Side-chain swaps in a minibinder against an Aha1-like domain

The surface covered by this 79-residue minibinder spanned strands, loops and a helical stretch of the target, mixing nonpolar side chains with acidic ones. The target was the Activator of Hsp90 ATPase homologue 1/2-like C-terminal domain-containing protein from Micrococcales.

Target sequence: MENLQFSVDVHASAQRVWETMLDLDTYQEWTGAFHEGSTYEGGWNEGDTIRFLGPSDDGKRSGLLGEIVQSRPHEFVSIRYLGMIDNDVDVLEGPAVGSHESYSFSETDGVTTLFVNLEVPEEWAADMRGMWSDAIIEIKNLVERT

Starting binder: SEEVERALREIAREFRENYPQFSFEDALDGLRSMFESMKRNHPGLSDAKVLRGVKVEFFFLLPARIKRLKREKEEAERR

Structure prediction before any mutation:
Amino acid sequence: MENLQFSVDVHASAQRVWETMLDLDTYQEWTGAFHEGSTYEGGWNEGDTIRFLGPSDDGKRSGLLGEIVQSRPHEFVSIRYLGMIDNDVDVLEGPAVGSHESYSFSETDGVTTLFVNLEVPEEWAADMRGMWSDAIIEIKNLVERT
Amino acid sequence: SEEVERALREIAREFRENYPQFSFEDALDGLRSMFESMKRNHPGLSDAKVLRGVKVEFFFLLPARIKRLKREKEEAERR
């Protein structure tokens, strides 16, 4: 496992940053800049199951299966990954099992610092670093232009 | 192997149905890179298990890998 960390300052409230990043319609907007058709099913409340899914392939989807292990709205959320999804089939195995992903939102004087912390398998690290470096800027831009 | 190569080409065609902005050659090069990386880091896994991981993960990571590989190729050619 390798740890990756990203941060960006966003000129908006923590609530605005949280909602823009995590609400489904805006989630699809900023992720769509990188992989069209990305979505999720589930929720962001503590104990929720969440499935991060790619585009439909003949009505079936693949992605990552996670669990929300801590959630403090507009402040912090943490995901533990349980496995992958292979064409609608949950597979409780894979390199991501047991890894964590978290988002922190810290607001001071109308500026929110978004922190993203990822534990990733070593073979994913370079690609994840590139993708998330671009993604946090897209999240900032989306929040600030709306 | 021929079986692995055939599988990667099929995955590349499926990937391009949702991401037509990437060429077939670029997608295939990215998939080959992902396959080889996984085999290197998990030498005890069968080719079939590695192919499943590559296929399932491509919507998250493959675009990032394609962009990185293209940048590296362009930098090498600019020398």
């Amino acid at each position: 496992m390798e740890n990756l960390q990203f941060s960006v300052d966003v000129h908006a409230s923590a609530q605005r940053v949280w909602e823009t990043m995590l609400d489904l319609d805006t989630y699809q907007e900023w992720t769509g800049a990188f992989h069209e058709g990305s979505t999720y099913e589930g929720g962001w409340n503590e104990g929720d199951t969440i499935r991060f899914l790619g585009p439909s392939d003949d009505g079936k989807r693949s992605g990552l299966l996670g669990e929300i292990v801590q959630s403090r709205p507009h402040e912090f959320v943490s995901i533990r990954y349980l496995g992958m999804i292979d064409n609608d089939v949950d597979v409780l195995e894979g390199p991501a099992v047991g890894s964590h992903e978290s988002y922190s939102f810290s607001e001071t004087d109308g500026v929110t610092t978004l922190f993203v912390n990822l534990e990733v398998p070593e073979e994913w690290a370079a690609d994840m670093r590139g993708m998330w470096s671009d993604a946090i800027i897209e999240i900032k831009n989306l929040v600030e232009r709306t | 192997s021929e079986e692995v190569e055939r599988a990667l080409r099929e995955i590349a065609r499926e990937f391009r149905e949702n991401y037509p902005q990437f060429s077939f050659e670029d997608a295939l090069d990215g998939l080959r890179s992902m396959f080889e990386s996984m085999k290197r880091n998990h030498p005890g896994l069968s080719d079939a298990k590695v192919l499943r991981g590559v296929k399932v993960e491509f919507f998250f990571l493959l675009p990032a890998r394609i962009k990185r590989l293209k940048r590296e190729k362009e930098e090498a050619e600019r020398r």

All structures and outcomes here came from computer predictions assessed at the interface, and none was measured. Each design was made from, and compared with, the working design, meaning the best one so far.

The first design combined Asn18Glu in the binder's first helix with Arg68Tyr in its third, and was far inferior by the score. Asn18 had rested on target Pro55, while Arg68 had touched target Ala126 and formed a salt bridge with Asp127. The variant could not be placed reliably, leaving its contacts unknown. Losing a positive charge and adding a negative one may both have suited this acidic surface poorly.

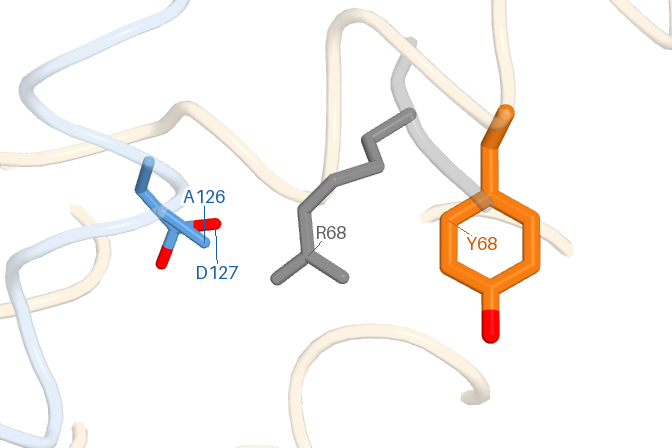
Arg68Tyr, overlaid on the earlier pose near target Ala126 and Asp127, with the old side chain gray, the new one orange and target residues blue. The close-ups each come from a single predicted structure, whose polar contacts are dashed; the text counts only contacts that most of the models share.

Leu61Pro, in the third helix, was computed to be unfavorable. The leucine had lain against target Trp124, Asp127 and Met128, and no dependable arrangement emerged with proline. Proline lacks the backbone hydrogen that a helix needs for hydrogen bonding, so it probably disturbed the helix as well as removing nonpolar contact.

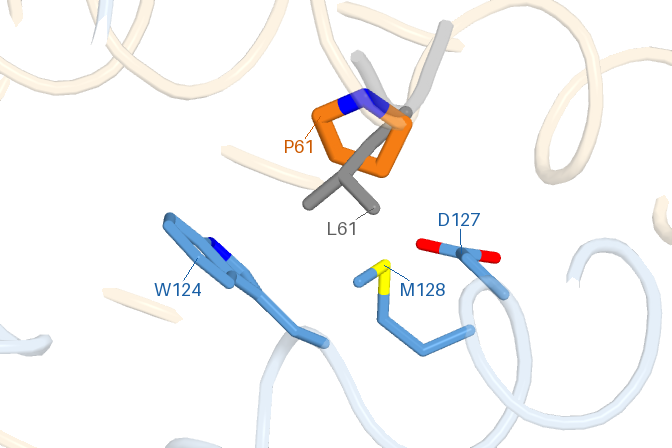
Leu61Pro beside target Trp124, Asp127 and Met128.

Pairing Arg52Lys with Phe59Ser, both in the third helix, left the score about level. Lysine kept the arginine's salt bridge to target Asp86, though not its packing against Asp86 and Val91. Serine made no lasting contact where phenylalanine had covered target Leu53, Gly54, Pro55, Ser62 and Gly63. The contacts did not explain why this loss cost so little. Neither swap was kept.

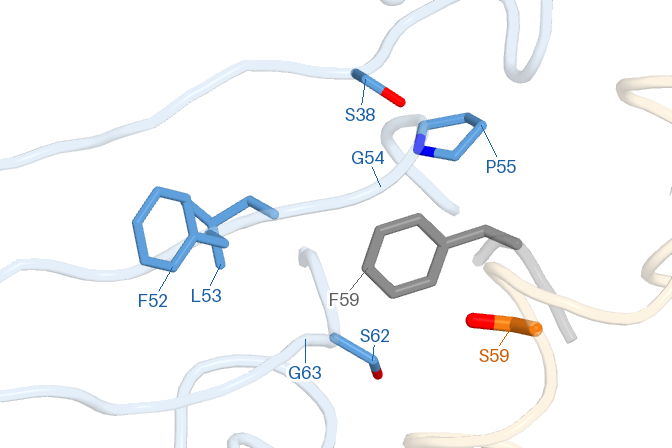
Phe59Ser among target Ser38, Phe52, Leu53, Gly54, Pro55, Ser62 and Gly63.

Tyr19Gln, in a binder loop, and Phe60Ile, in the third helix, were together computed to be roughly neutral. Glutamine preserved the tyrosine's contact with target His35 and its hydrogen bond to the Glu36 backbone, trading contact with Pro55 for a hydrogen bond to His35. Isoleucine touched only target His35, whereas Phe60 had made a backbone hydrogen bond there and reached target Phe52, Gly63 and Leu64. Gains may have offset losses, and the working design stayed unchanged.

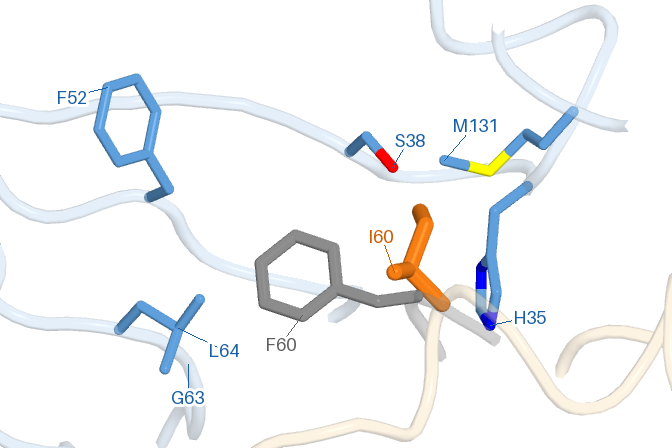
Phe60Ile with target His35, Ser38, Phe52, Gly63, Leu64 and Met131.

When Tyr19Gln was joined by another loop swap, His42Ile, the design was far inferior by the score. Binder His42 had hydrogen-bonded to target Glu123, which an isoleucine side chain cannot do. The earlier tolerance of Tyr19Gln cast suspicion on His42Ile, but that swap was not isolated and the modelled complex was too uncertain to inspect.

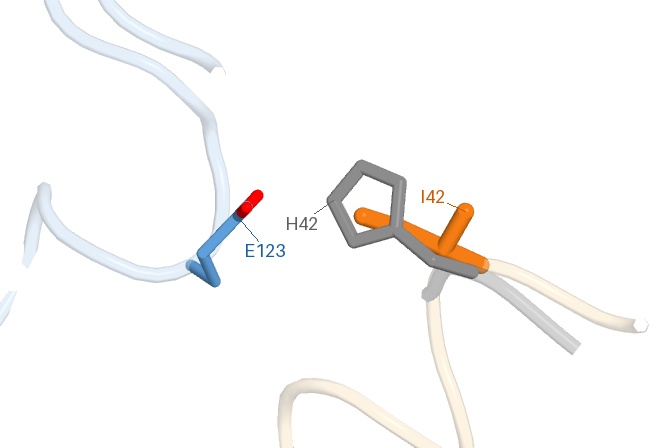
His42Ile, overlaid on the earlier pose near target Glu123.

Arg68Lys alone was inferior by the score. Although lysine retained the positive charge that had paired with target Asp127, the binder's placement became uncertain. Arginine's longer reach and broad, hydrogen-bonding tip probably mattered here in addition to its charge.

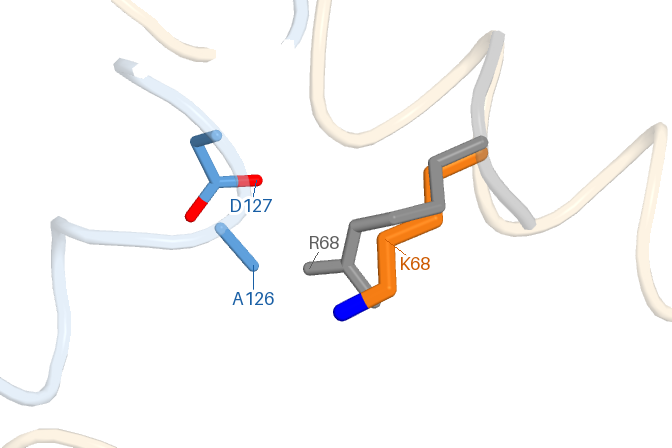
Arg68Lys beside target Ala126 and Asp127.

The combination of Tyr19Val and Phe60Gln was computed to be strongly unfavorable. It removed aromatic rings that had met target His35 and Pro55 in one case, and target Phe52, Gly63 and Leu64 in the other. No trustworthy pose resulted. Since glutamine and isoleucine had been tolerated at these respective positions, the trouble may have been valine's short, nonpolar side chain or glutamine's polarity in a greasy patch.

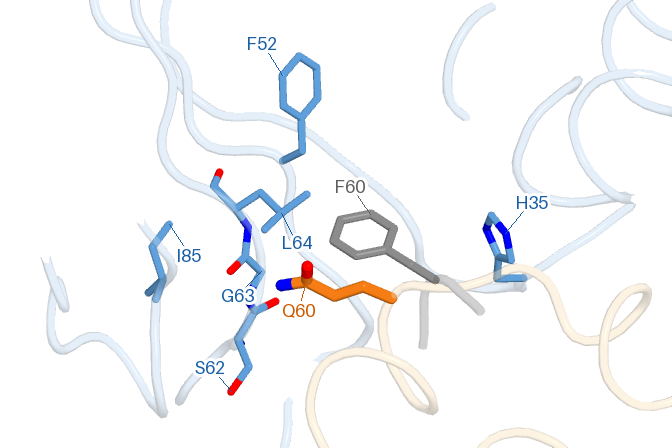
Phe60Gln, overlaid on the earlier pose among target His35, Phe52, Ser62, Gly63, Leu64 and Ile85.

A design carrying Tyr19Phe and the second-helix swap Asn41Thr came out inferior by the score. Its contacts could not be read with confidence. Phenylalanine lacks the hydroxyl that likely linked Tyr19 to the backbone of target Glu36, and branched threonine may have fitted against target Glu123 less well than asparagine. Either could have been responsible.

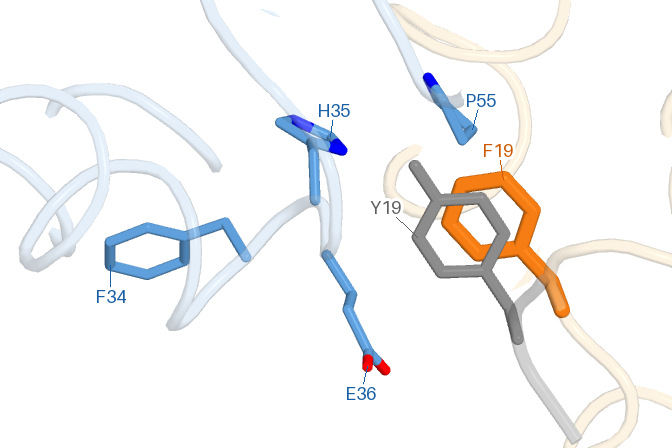
Tyr19Phe near target Phe34, His35, Glu36 and Pro55.

Asn41Met with Arg52Val was computed to be unfavorable. Asn41 had leaned on target Glu123, and Arg52 had lain across target Val91 while pairing with Asp86. The prediction gave no reliable placement, but valine could not have kept the salt bridge as lysine had, and methionine offered little polarity to an acidic neighbor.

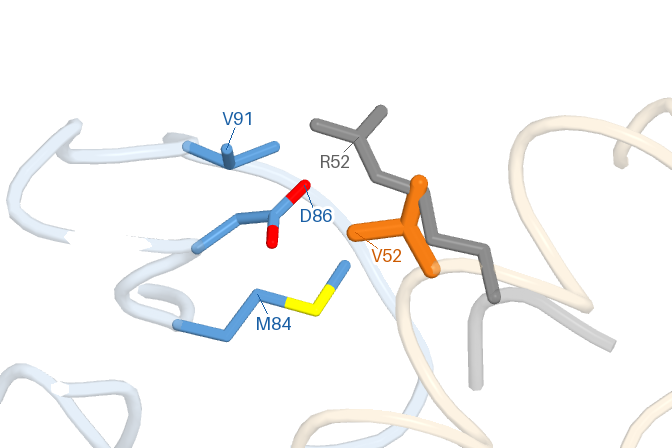
Arg52Val beside target Met84, Asp86 and Val91.

Gly53Tyr, in the third helix, was far superior by the score. Glycine had made no consistent contact, whereas tyrosine lay against target Met84, Glu93, Gly94 and Pro95 and hydrogen-bonded to Glu93. Binder Arg52 also reached target Met84. Filling this vacant space apparently outweighed some contact lost by binder Phe59, Phe60 and Leu61, and replacing glycine may have steadied the helix. This became the working design.

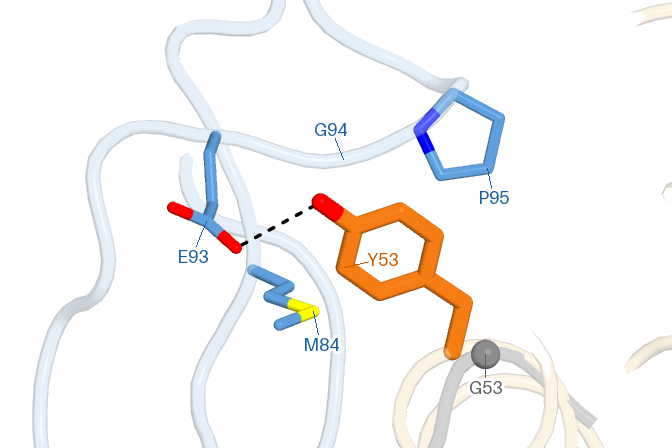
Gly53Tyr with target Met84, Glu93, Gly94 and Pro95.

Adding Lys49Ile and Ala64Gly to the third helix was computed to be highly unfavorable. Isoleucine still touched target Glu93 but gave up the lysine's salt bridge, and glycine lost the alanine's contact with target Asp127. Binder Asn18 and Tyr19 also lost interactions. The missing charge pair, a more flexible helix or both could have explained the decline.

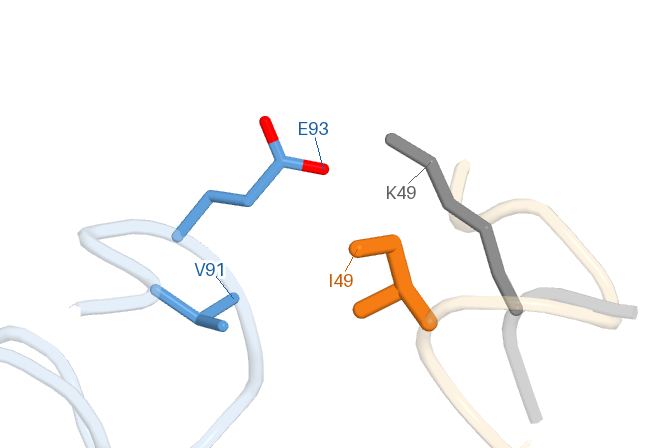
Lys49Ile near target Val91 and Glu93.

Ser37Asn in the second helix and Arg65Ala in the third gave a design far inferior by the score. Binder position 37 only grazed target Glu123, before and after. Arg65, however, had formed a salt bridge with target Asp127 and a hydrogen bond to the Glu123 backbone, while alanine merely brushed Asp127. That made Arg65Ala the likelier cause, although binder Tyr53 also lost its hydrogen bond to target Glu93.

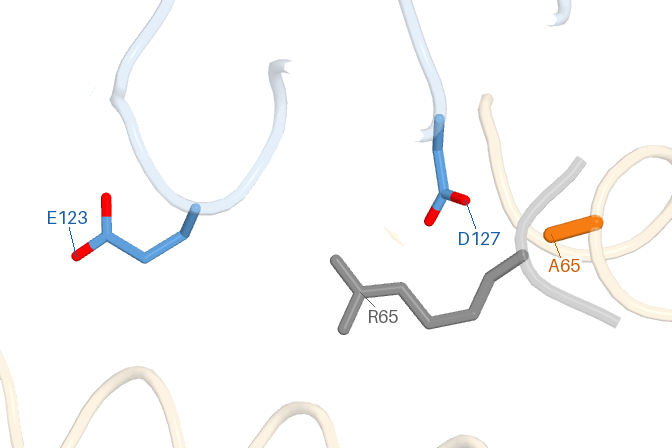
Arg65Ala beside target Glu123 and Asp127.

Together, Glu17Lys in the first helix and Phe58Ala in the third were computed to be favorable. Glu17 had sat near the similarly charged target Asp57, and lysine presumably relieved that repulsion without forming a stable contact. Binder position 58 had no regular contact in either form. Elsewhere, binder Lys55 gained a salt bridge to target Asp86, and binder Pro63 met target His35. The credit could not be divided, and both swaps entered the working design.

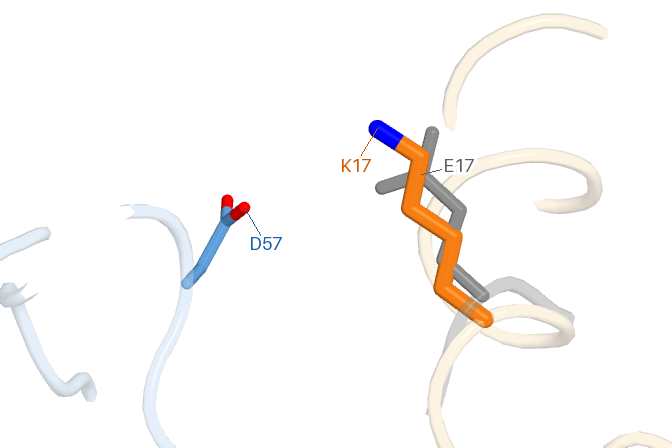
Glu17Lys near target Asp57.

With Arg65Lys and Arg68Asp, the next design was far inferior by the score. Lys65 kept the salt bridge to target Asp127 but lost the hydrogen bond to the Glu123 backbone. Asp68 put a negative charge beside target Asp127, plausibly turning attraction into repulsion. Hydrogen bonds from binder Asn41 and Tyr53 disappeared too.

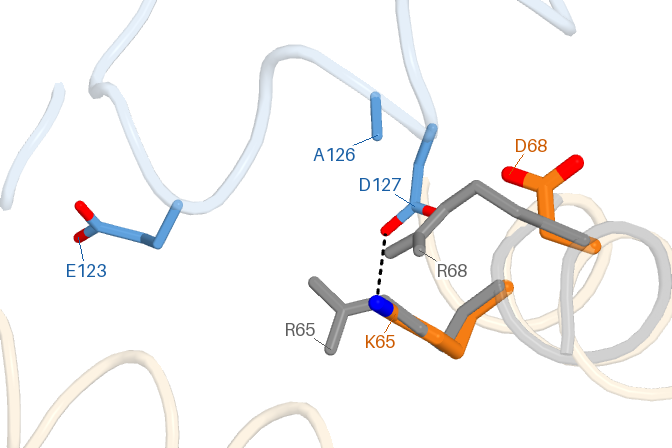
Arg65Lys and Arg68Asp with target Glu123, Ala126 and Asp127.

The third-helix pair Glu57Met and Arg65Tyr was computed to be unfavorable. Methionine gave up the glutamate's hydrogen bond to target Trp124, but stayed against that ring and reached target Leu64. Tyrosine touched target Asp127 without the arginine's salt bridge or its bond to the Glu123 backbone. Every earlier design that replaced Arg65 had also fallen behind, suggesting that the cost lay there.

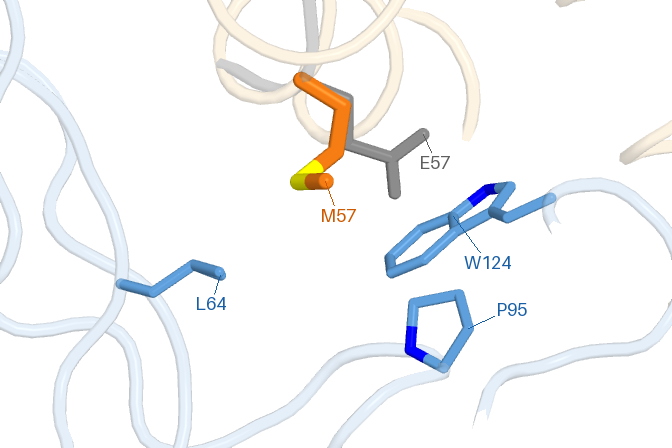
Glu57Met near target Leu64, Pro95 and Trp124.

Ser37His combined with Glu57Met was superior by the score. Where serine had scarcely reached target Glu123, histidine rested on it and hydrogen-bonded to Glu122. Methionine settled among target Leu64, Met84 and Trp124, a nonpolar setting that seemed to suit it. Binder Met38 gained contact with target Trp124, and binder Tyr19 and Asn41 gained hydrogen bonds, although Tyr19 and Phe59 lost some packing. Neither swap was tested alone, and both were kept.

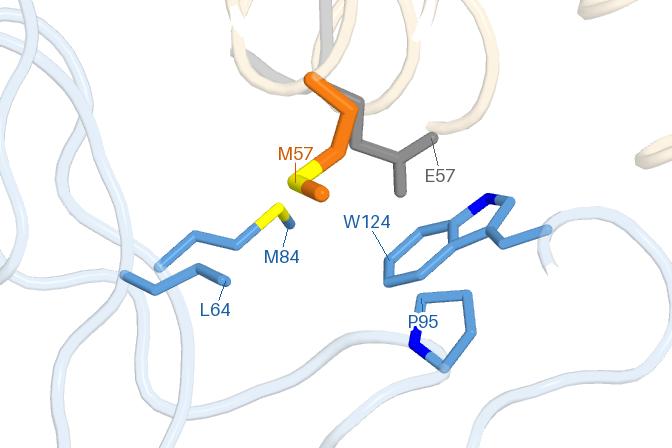
Glu57Met among target Leu64, Met84, Pro95 and Trp124.

That design was the best overall, carrying Glu17Lys, Ser37His, Gly53Tyr, Glu57Met and Phe58Ala. It was far superior to the start by the score, and its interface was predicted with confidence.

Final binder: SEEVERALREIAREFRKNYPQFSFEDALDGLRSMFEHMKRNHPGLSDAKVLRYVKVMAFFLLPARIKRLKREKEEAERR

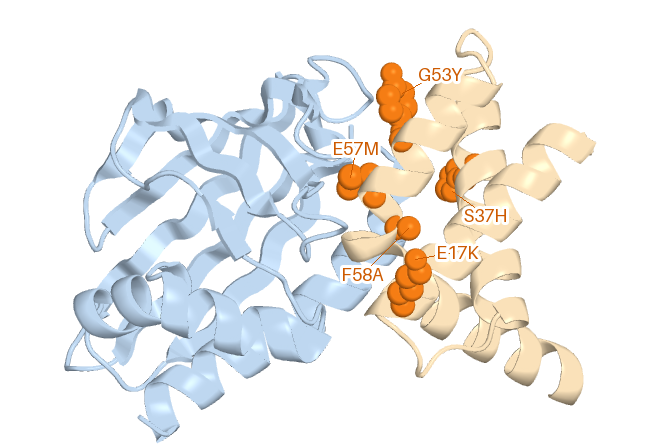
The final complex, with the target pale blue, the binder pale orange and side chains that differ from the start as orange spheres.

The predictions favored a binder with a well-filled center and positive or polar side chains facing the target's acids. The clearest gain was tyrosine at binder position 53, covering target Met84 and the loop from Glu93 to Pro95. Binder Met57 and Leu61 supplied nonpolar contact around target Trp124, though Met57 was favored only alongside His37. Around this center, the preferred designs kept binder Arg65 and Arg68 at target Asp127, binder Lys49 at target Glu93, and a positive side chain at binder position 52 near target Asp86. They also offered hydrogen-bonding groups from binder positions 37, 41 and 42 to target Glu122 and Glu123, and from position 19 to the target's His35 loop. Much of this rested on paired swaps and was correspondingly less certain.

Binder Phe59 and Phe60 were more replaceable than their contacts implied. The predictions argued against proline at position 61, even the conservative lysine at position 68, and, more tentatively, added glycine in the third helix or negative charges near target Asp57 and Asp127.